# Changing a nanobody against the copper chaperone CopZ

The target was the copper chaperone CopZ from Bacillota, possibly a single domain of it.

Target sequence: MTKKIYIEGMTCNHCAKAVENALKGLHGVMSASVNLAEKYAVVELHHPIEDEKFVAAVDDAGYKVVKIE

Starting nanobody, numbered sequentially rather than by an antibody scheme: EVQLVESGGGLVQPGGSLRLSCAASGFTVYDYTMGWFRQAPGQEREFVALIFRRTRVTDYSDSAKGRFTISRDNAKNTVYLQMNSLKPEDTGVYFCAAQSRGSNLNSPEGWQYWGQGTQVTVSS

Predicted structure:
Amino acid sequence: MTKKIYIEGMTCNHCAKAVENALKGLHGVMSASVNLAEKYAVVELHHPIEDEKFVAAVDDAGYKVVKIE
Amino acid sequence: EVQLVESGGGLVQPGGSLRLSCAASGFTVYDYTMGWFRQAPGQEREFVALIFRRTRVTDYSDSAKGRFTISRDNAKNTVYLQMNSLKPEDTGVYFCAAQSRGSNLNSPEGWQYWGQGTQVTVSS
Repeated sequence: MTKKIYIEGMTCNHCAKAVENALKGLHGVMSASVNLAEKYAVVELHHPIEDEKFVAAVDDAGYKVVKIE
Repeated sequence: EVQLVESGGGLVQPGGSLRLSCAASGFTVYDYTMGWFRQAPGQEREFVALIFRRTRVTDYSDSAKGRFTISRDNAKNTVYLQMNSLKPEDTGVYFCAAQSRGSNLNSPEGWQYWGQGTQVTVSS
């Protein structure tokens, strides 16, 4: 199961890595990969995770979720 | 000066309950992501639960989900871990931790501040 998370504020590879680490820290996330050019992260999930957890994790890292698909 | 002081640990029988407290000073718990880790003898510290700064959003390890609840009391500047249905494998030292910037949430390396820990022993 995958989700695509659009994120504002990521301007460099260090920003991308911080977001990846924050998302991977959530219970149920198998992997997280940021596409910096297109401004989104793709997460692979063991099970469904509430969108609010993705929002909280990205906000905690210092960035903002725009939408989740 | 930042300090985290855990309390509420003790000896409890399997199936029992305990409530751990983490009193914080030097910062406001609302503004920090707060978490609990535990360490069994001979093991690395393992993630138990967190509550995200400025939210009521929480996350739990597999072993804690459904049995443990992390919460925050802003008026007392204190974080709690309610532990129910305790099992012998829950035995260990429980540490309160805080971080101001999210990274490596499930690993001890990502957390800036730590308490000294409180012992929880689950045994007949």

All structures and binding effects described here were computed, not measured.

## Thr33Arg/Leu105Arg

Binder Thr33 in CDR1 hydrogen-bonded to CopZ Asp60, and Leu105 in CDR3 rested against CopZ Gly25. With both changed to arginine, the variant ranked lower in silico than the starting sequence, which remained the working design. No reliable pose emerged. The long, charged side chains may have fitted poorly, but their effects could not be separated.

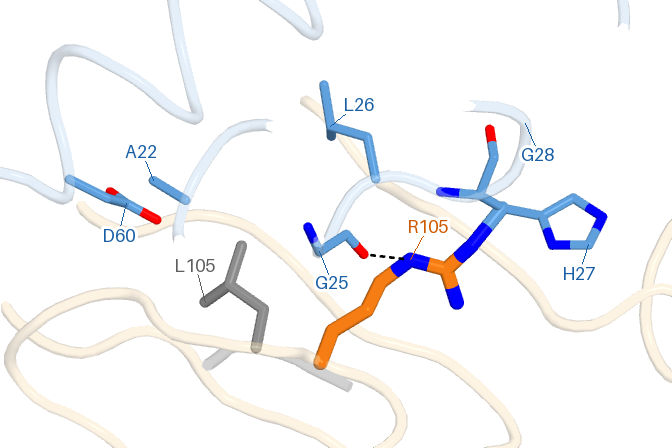
Leu105Arg is shown with CopZ Ala22, Gly25, Leu26 and His27, with the old side chain in gray, the new one in orange and target residues in blue. Throughout, dashed lines are the polar contacts of just the one model drawn; only those that persist from model to model count as bonds in the text.

## Phe52Asn/Leu105Pro

Binder Phe52 in CDR2 lay against CopZ Leu26, Ala56, Ala57 and Asp60. It became asparagine, while Leu105, beside CopZ Gly25, became proline. Predicted affinity was far lower, and the binder could not be placed with confidence. A small amide would probably cover this largely nonpolar patch poorly, and proline may also have distorted CDR3.

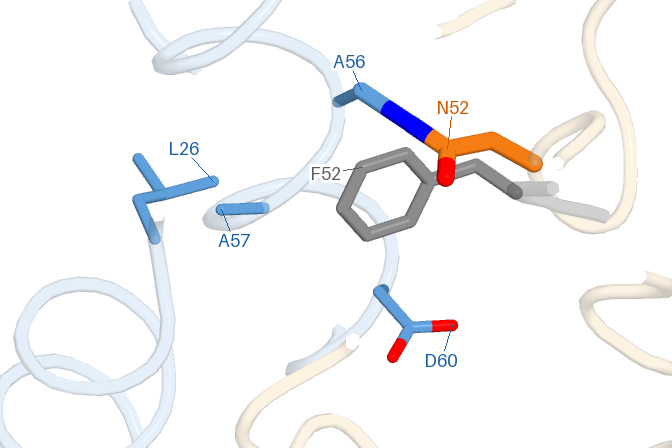
Phe52Asn is shown with CopZ Leu26, Ala56, Ala57 and Asp60.

## Phe52His/Leu105Ile

Histidine replaced binder Phe52 on the same patch, and isoleucine replaced Leu105 next to CopZ Gly25. This variant underperformed the working design by a wide margin in silico and gave no dependable pose. Histidine kept a ring but was smaller and more polar, suggesting that the patch needed a hydrophobic partner, although the change was not tested alone.

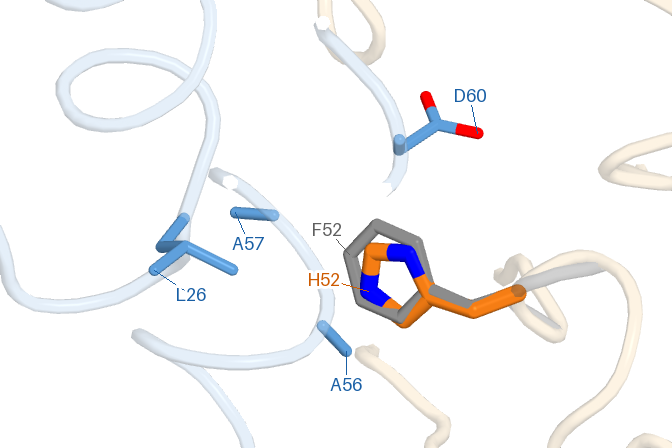
Phe52His is laid onto the earlier design's pose, with CopZ Leu26, Ala56, Ala57 and Asp60.

## Arg101Ser

Arg101 in the binder's CDR3, which only grazed CopZ Asp60, was shortened to serine. Predicted affinity was essentially unchanged, and arginine was retained. Serine made the same marginal contact, so the positive charge apparently contributed little in this arrangement of the loop.

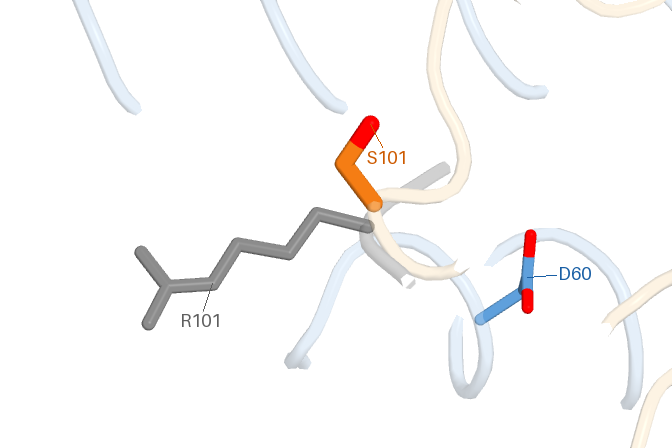
Arg101Ser is shown with CopZ Asp60.

## Asn104Gly

Binder Asn104 in CDR3 brushed CopZ Asn21, and glycine removed its side chain. The variant ranked about level with the working design in silico and was not kept. Gly104 had no persistent target contact, and binder Arg53 lost its hydrogen bond to the backbone of CopZ Asp60. Neither contact seemed to matter much.

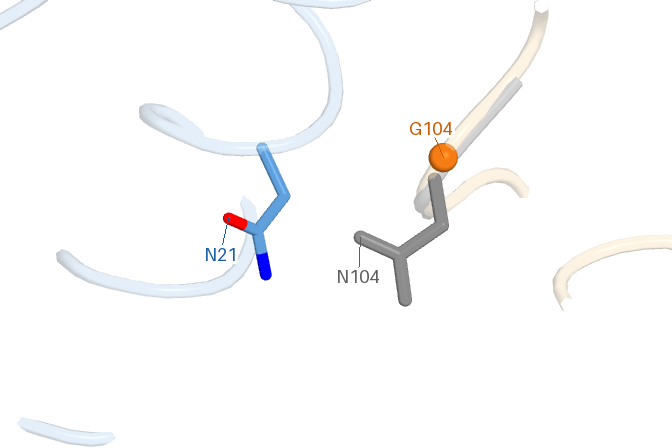
Asn104Gly is shown with CopZ Asn21.

## Gln99Arg

Gln99 in the binder's CDR3, in faint contact with CopZ Asp60, became arginine. Predicted affinity was higher, and this variant became the working design.

Arg99 formed a salt bridge with CopZ Asp60. Binder Arg53 gave up its own salt bridge to that residue and its hydrogen bonds to the target backbone, pairing with CopZ Asp59 instead. Binder Thr58 gained a backbone hydrogen bond to CopZ Lys53, and binder Leu105 settled against CopZ Ala22. The likely benefit was that the two neighboring acidic residues of the target helix now each had a positive partner.

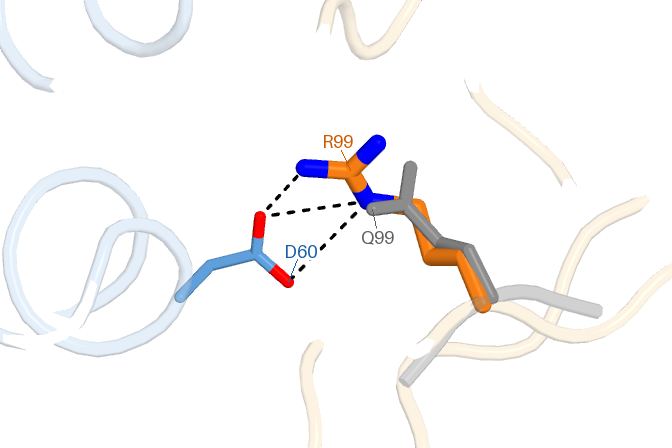
Gln99Arg is shown with CopZ Asp60.

## Gly102Leu/Leu105Arg

Binder Gly102 in CDR3 shared a backbone-to-backbone hydrogen bond with CopZ Asp60, while Leu105 lay against CopZ Ala22 and Gly25. Changing them to leucine and arginine, respectively, gave a variant that underperformed in silico. Leu102 only skimmed CopZ Asp60 and Ala61, and Arg105 found no lasting partner. A side chain at 102 may have prevented the backbones from approaching, and arginine may have suited the small, uncharged target residues poorly.

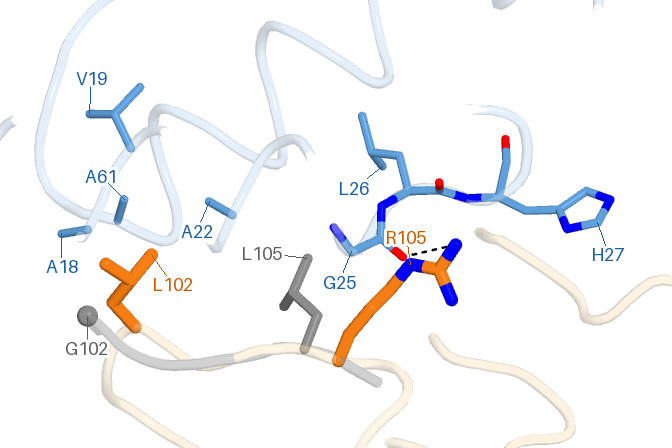
Gly102Leu/Leu105Arg is shown with CopZ residues including Ala22, Gly25 and Ala61.

## Val57Tyr

Binder Val57 in CDR2, nestled against the helical CopZ residues Glu52, Lys53 and Ala56, became tyrosine. This single change left predicted affinity far lower. No trustworthy pose was obtained, but a plausible reason was that the large ring could not fit where the compact valine had met the helix.

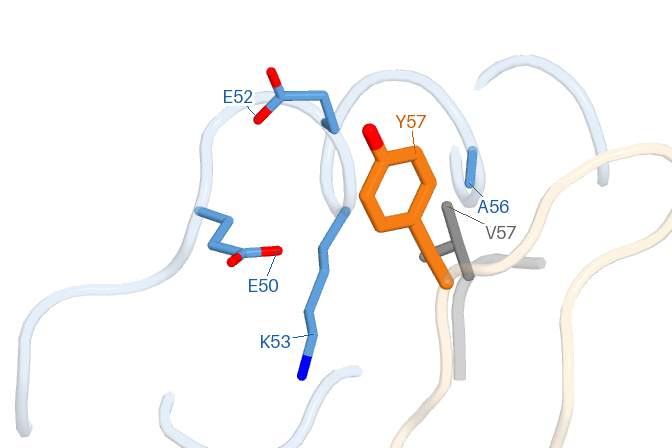
Val57Tyr is shown with CopZ Glu50, Glu52, Lys53 and Ala56.

## Arg99Tyr/Asn106Gln

Tyrosine replaced binder Arg99, the salt-bridge partner of CopZ Asp60, and glutamine replaced Asn106, a CDR3 residue lightly touching CopZ Lys24 and Gly25. The variant ranked far lower in silico, and its pose was uncertain. Tyrosine could not supply a positive charge, which probably hurt, although the longer amide at 106 may have contributed.

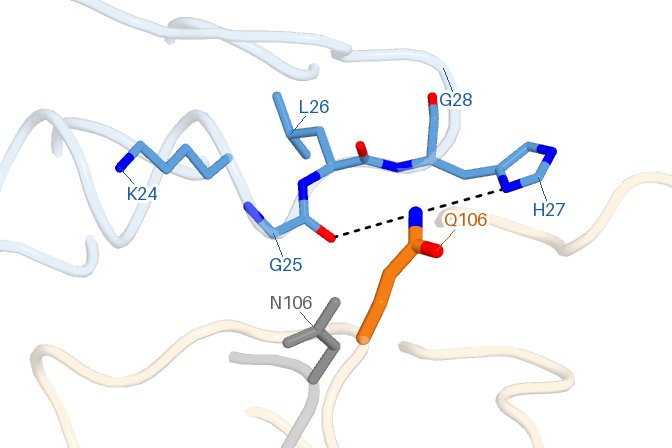
Asn106Gln is shown with CopZ Lys24 through Gly28.

## Asp59Glu

The binder's own Asp59, in CDR2, lay against CopZ Leu26 and His27, hydrogen-bonded to the His27 backbone and formed a salt bridge with CopZ Lys53. Lengthening it to glutamate left predicted affinity about the same, so aspartate stayed. Glu59 preserved all these interactions, although binder Asp62 no longer rested against CopZ His27. The site appeared to accept a carboxylate at either length.

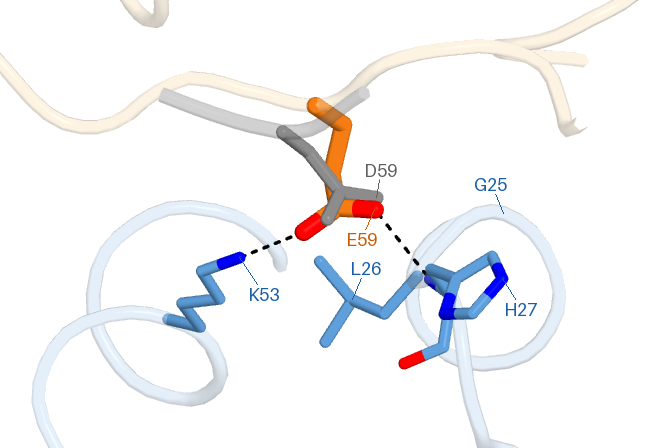
Binder Asp59Glu is shown with CopZ Gly25, Leu26, His27 and Lys53.

## Arg53Lys/Gly102Leu

Binder Arg53 in CDR2, paired with CopZ Asp59, became lysine, and Gly102, bonded to the CopZ Asp60 backbone, became leucine. In silico, the pair underperformed the working design. Lys53 of the binder lay against CopZ Asp60 without the former salt bridge, and Leu102 had no consistent target contact. Either loss could have explained the result. Both variants containing Leu102 lacked the backbone bond, which hinted at a preference for glycine.

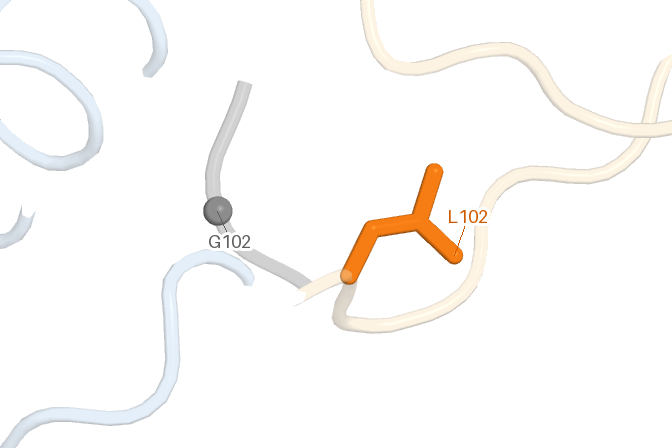
Gly102Leu is shown with the old binder laid onto the new pose and no target residue near enough to draw.

## Thr58Trp

Binder Thr58 in CDR2, whose backbone hydrogen-bonded to CopZ Lys53, became tryptophan. Predicted affinity was lower. That bond survived, and binder Arg53 regained a hydrogen bond to the CopZ Asp59 backbone, but binder Gly102 lost its backbone bond to CopZ Asp60. The bulky ring may have acted indirectly by shifting how the loops sat.

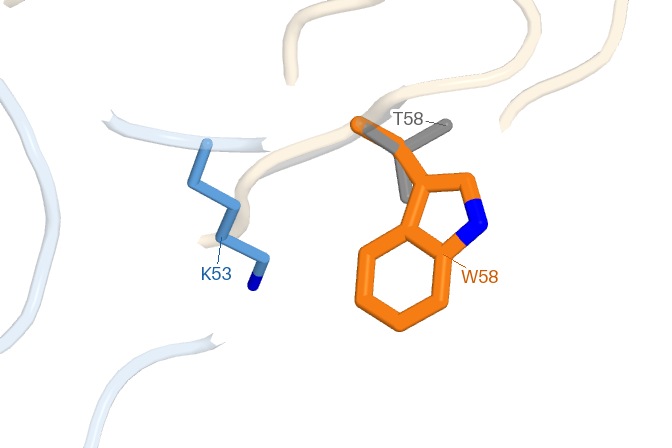
Thr58Trp is shown with CopZ Lys53.

## Thr58Glu/Arg99Tyr

Glutamate replaced binder Thr58, the backbone partner of CopZ Lys53, and tyrosine replaced Arg99, which paired with CopZ Asp60. The computed ranking was far lower, with no credible pose. Both variants containing Tyr99 had now fallen sharply, pointing to the missing salt bridge, though neither isolated that change.

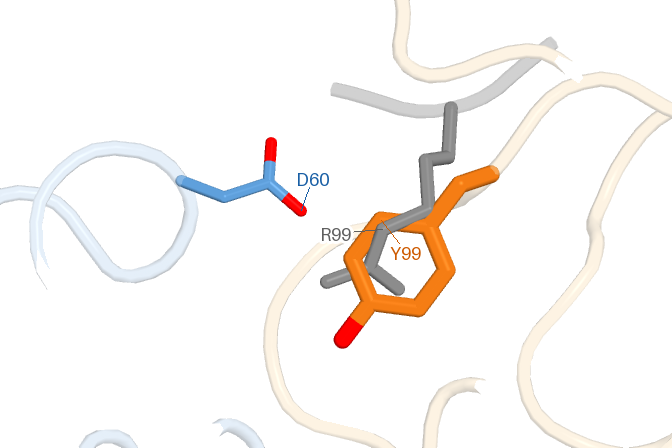
Arg99Tyr is shown with CopZ Asp60.

## Ser103Pro

Ser103 in the binder's CDR3 had no stable contact with the target. With proline in its place, the variant ranked lower in silico. Pro103 did come to rest against CopZ Asn21, so the contacts did not explain the decline. Its ring may have constrained the loop unfavorably.

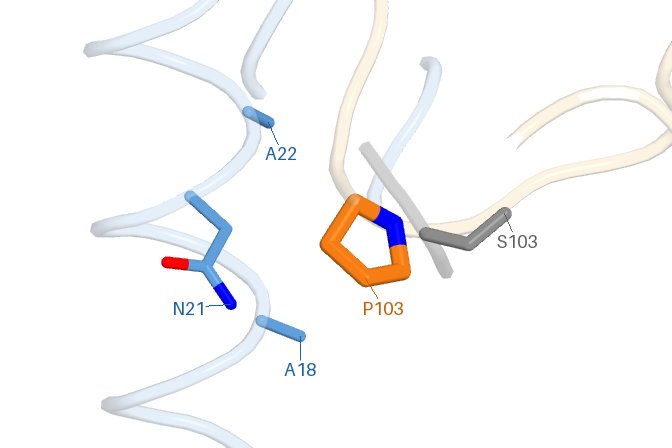
Ser103Pro is shown with CopZ Ala18, Asn21 and Ala22.

## Asp31Glu/Ser100Glu

Binder Asp31 in CDR1 and Ser100 in CDR3, neither in regular contact with CopZ, both became glutamate. The variant outperformed the working design in silico and replaced it.

Glu31 still had no lasting contact, and Glu100 only brushed CopZ Asp60. Binder Arg53 gained a hydrogen bond to the CopZ Asp59 backbone, while binder Gly102 lost its backbone bond to CopZ Asp60. These contacts offered no clear explanation, and neither change could be credited alone.

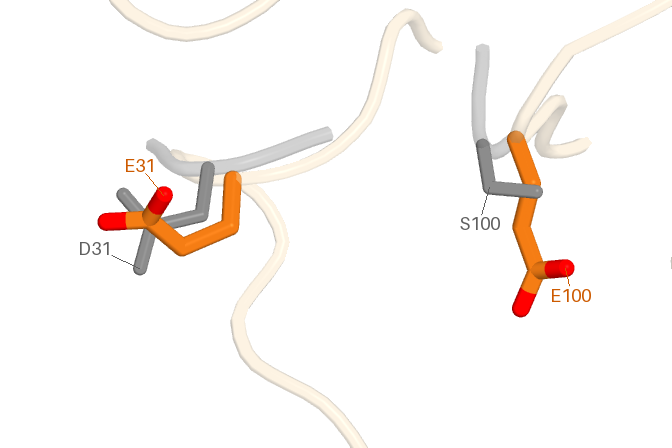
Asp31Glu/Ser100Glu is shown with no target residue near enough to draw.

## Ser103Asp/Leu105Ile

Binder Ser103, now just touching CopZ Asn21, became aspartate, and Leu105, against CopZ Ala22 and Gly25, became isoleucine. Predicted affinity was higher, and both changes entered the working design.

Asp103 lay against CopZ Ala18 and Asn21 and hydrogen-bonded to Asn21, whereas Ile105 only grazed CopZ Ala22 and Asp60. Binder Arg101 gained a salt bridge with CopZ Asp59 and took over from Arg53 in hydrogen-bonding to that residue's backbone. Binder Lys65 came near CopZ Lys53, a potentially repulsive pairing. The new polar contacts probably outweighed this and the looser packing at 105, although the two changes were not separated.

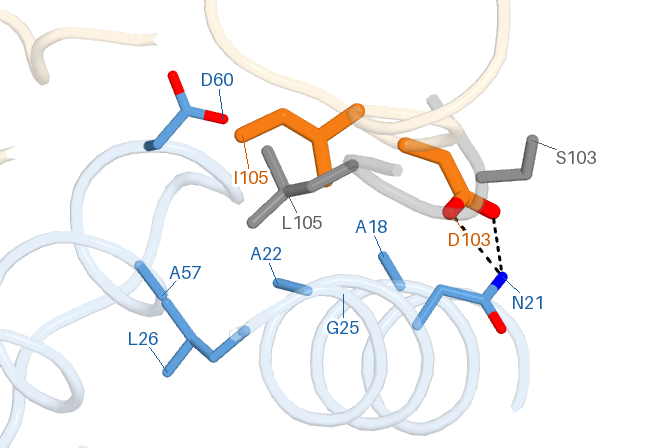
Ser103Asp/Leu105Ile is shown with CopZ residues including Ala18, Asn21, Ala22, Gly25 and Asp60.

## Asp59Val/Arg99His

Valine replaced binder Asp59, which engaged CopZ Leu26, His27 and Lys53, and histidine replaced binder Arg99, the partner of CopZ Asp60. The variant ranked far lower in silico and was not kept. The binder adopted a different pose, with Val59 against CopZ Asn21 and His99 making no sustained contact. Removing both salt bridges probably destabilized the earlier arrangement.

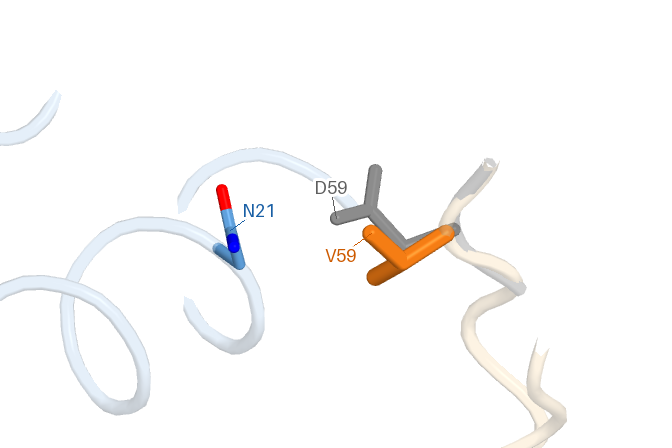
Binder Asp59Val is shown with CopZ Asn21, with the old binder laid onto the new pose.

## The resulting design

The best design carried Asp31Glu/Gln99Arg/Ser100Glu/Ser103Asp/Leu105Ile. It ranked far higher in silico than the starting nanobody, and its interface was predicted with moderate confidence.

Final sequence: EVQLVESGGGLVQPGGSLRLSCAASGFTVYEYTMGWFRQAPGQEREFVALIFRRTRVTDYSDSAKGRFTISRDNAKNTVYLQMNSLKPEDTGVYFCAARERGDNINSPEGWQYWGQGTQVTVSS

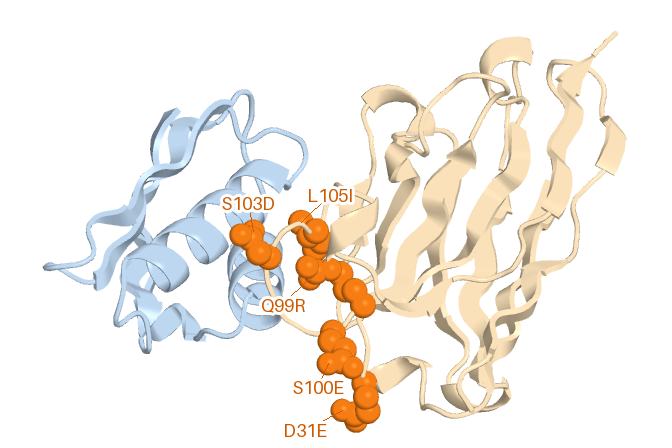
The whole final complex is shown with CopZ in pale blue, the binder in pale orange and the side chains that differ from the start as orange spheres.

## What the predictions favored against CopZ

The predictions favored positive partners for CopZ Asp59 and Asp60. The clearest case was binder Arg99, which helped on its own and paired with CopZ Asp60, while Arg53 and Arg101 paired with CopZ Asp59. Binder Thr33 and the Gly102 backbone also hydrogen-bonded to CopZ Asp60 in the final model.

In CDR2, they favored a hydrophobic ring at 52 over CopZ Leu26, Ala56 and Ala57, a compact side chain at 57, and an acidic residue at 59 facing CopZ Lys53. Binder Asp103, favored together with Ile105, supplied a hydrogen bond to CopZ Asn21. Framework Asp62 engaged CopZ His27, and binder Asn106 engaged CopZ Gly25. The binder's Glu31 and Glu100 were favored as a pair, for unclear reasons.

The predictions argued against large aromatic residues at binder positions 57 and 58 and against proline at 103. With less certainty, because these changes came in pairs, they also disfavored polar replacements for Phe52, leucine at 102, arginine at 33 or 105, and removing the charge at 59 or 99.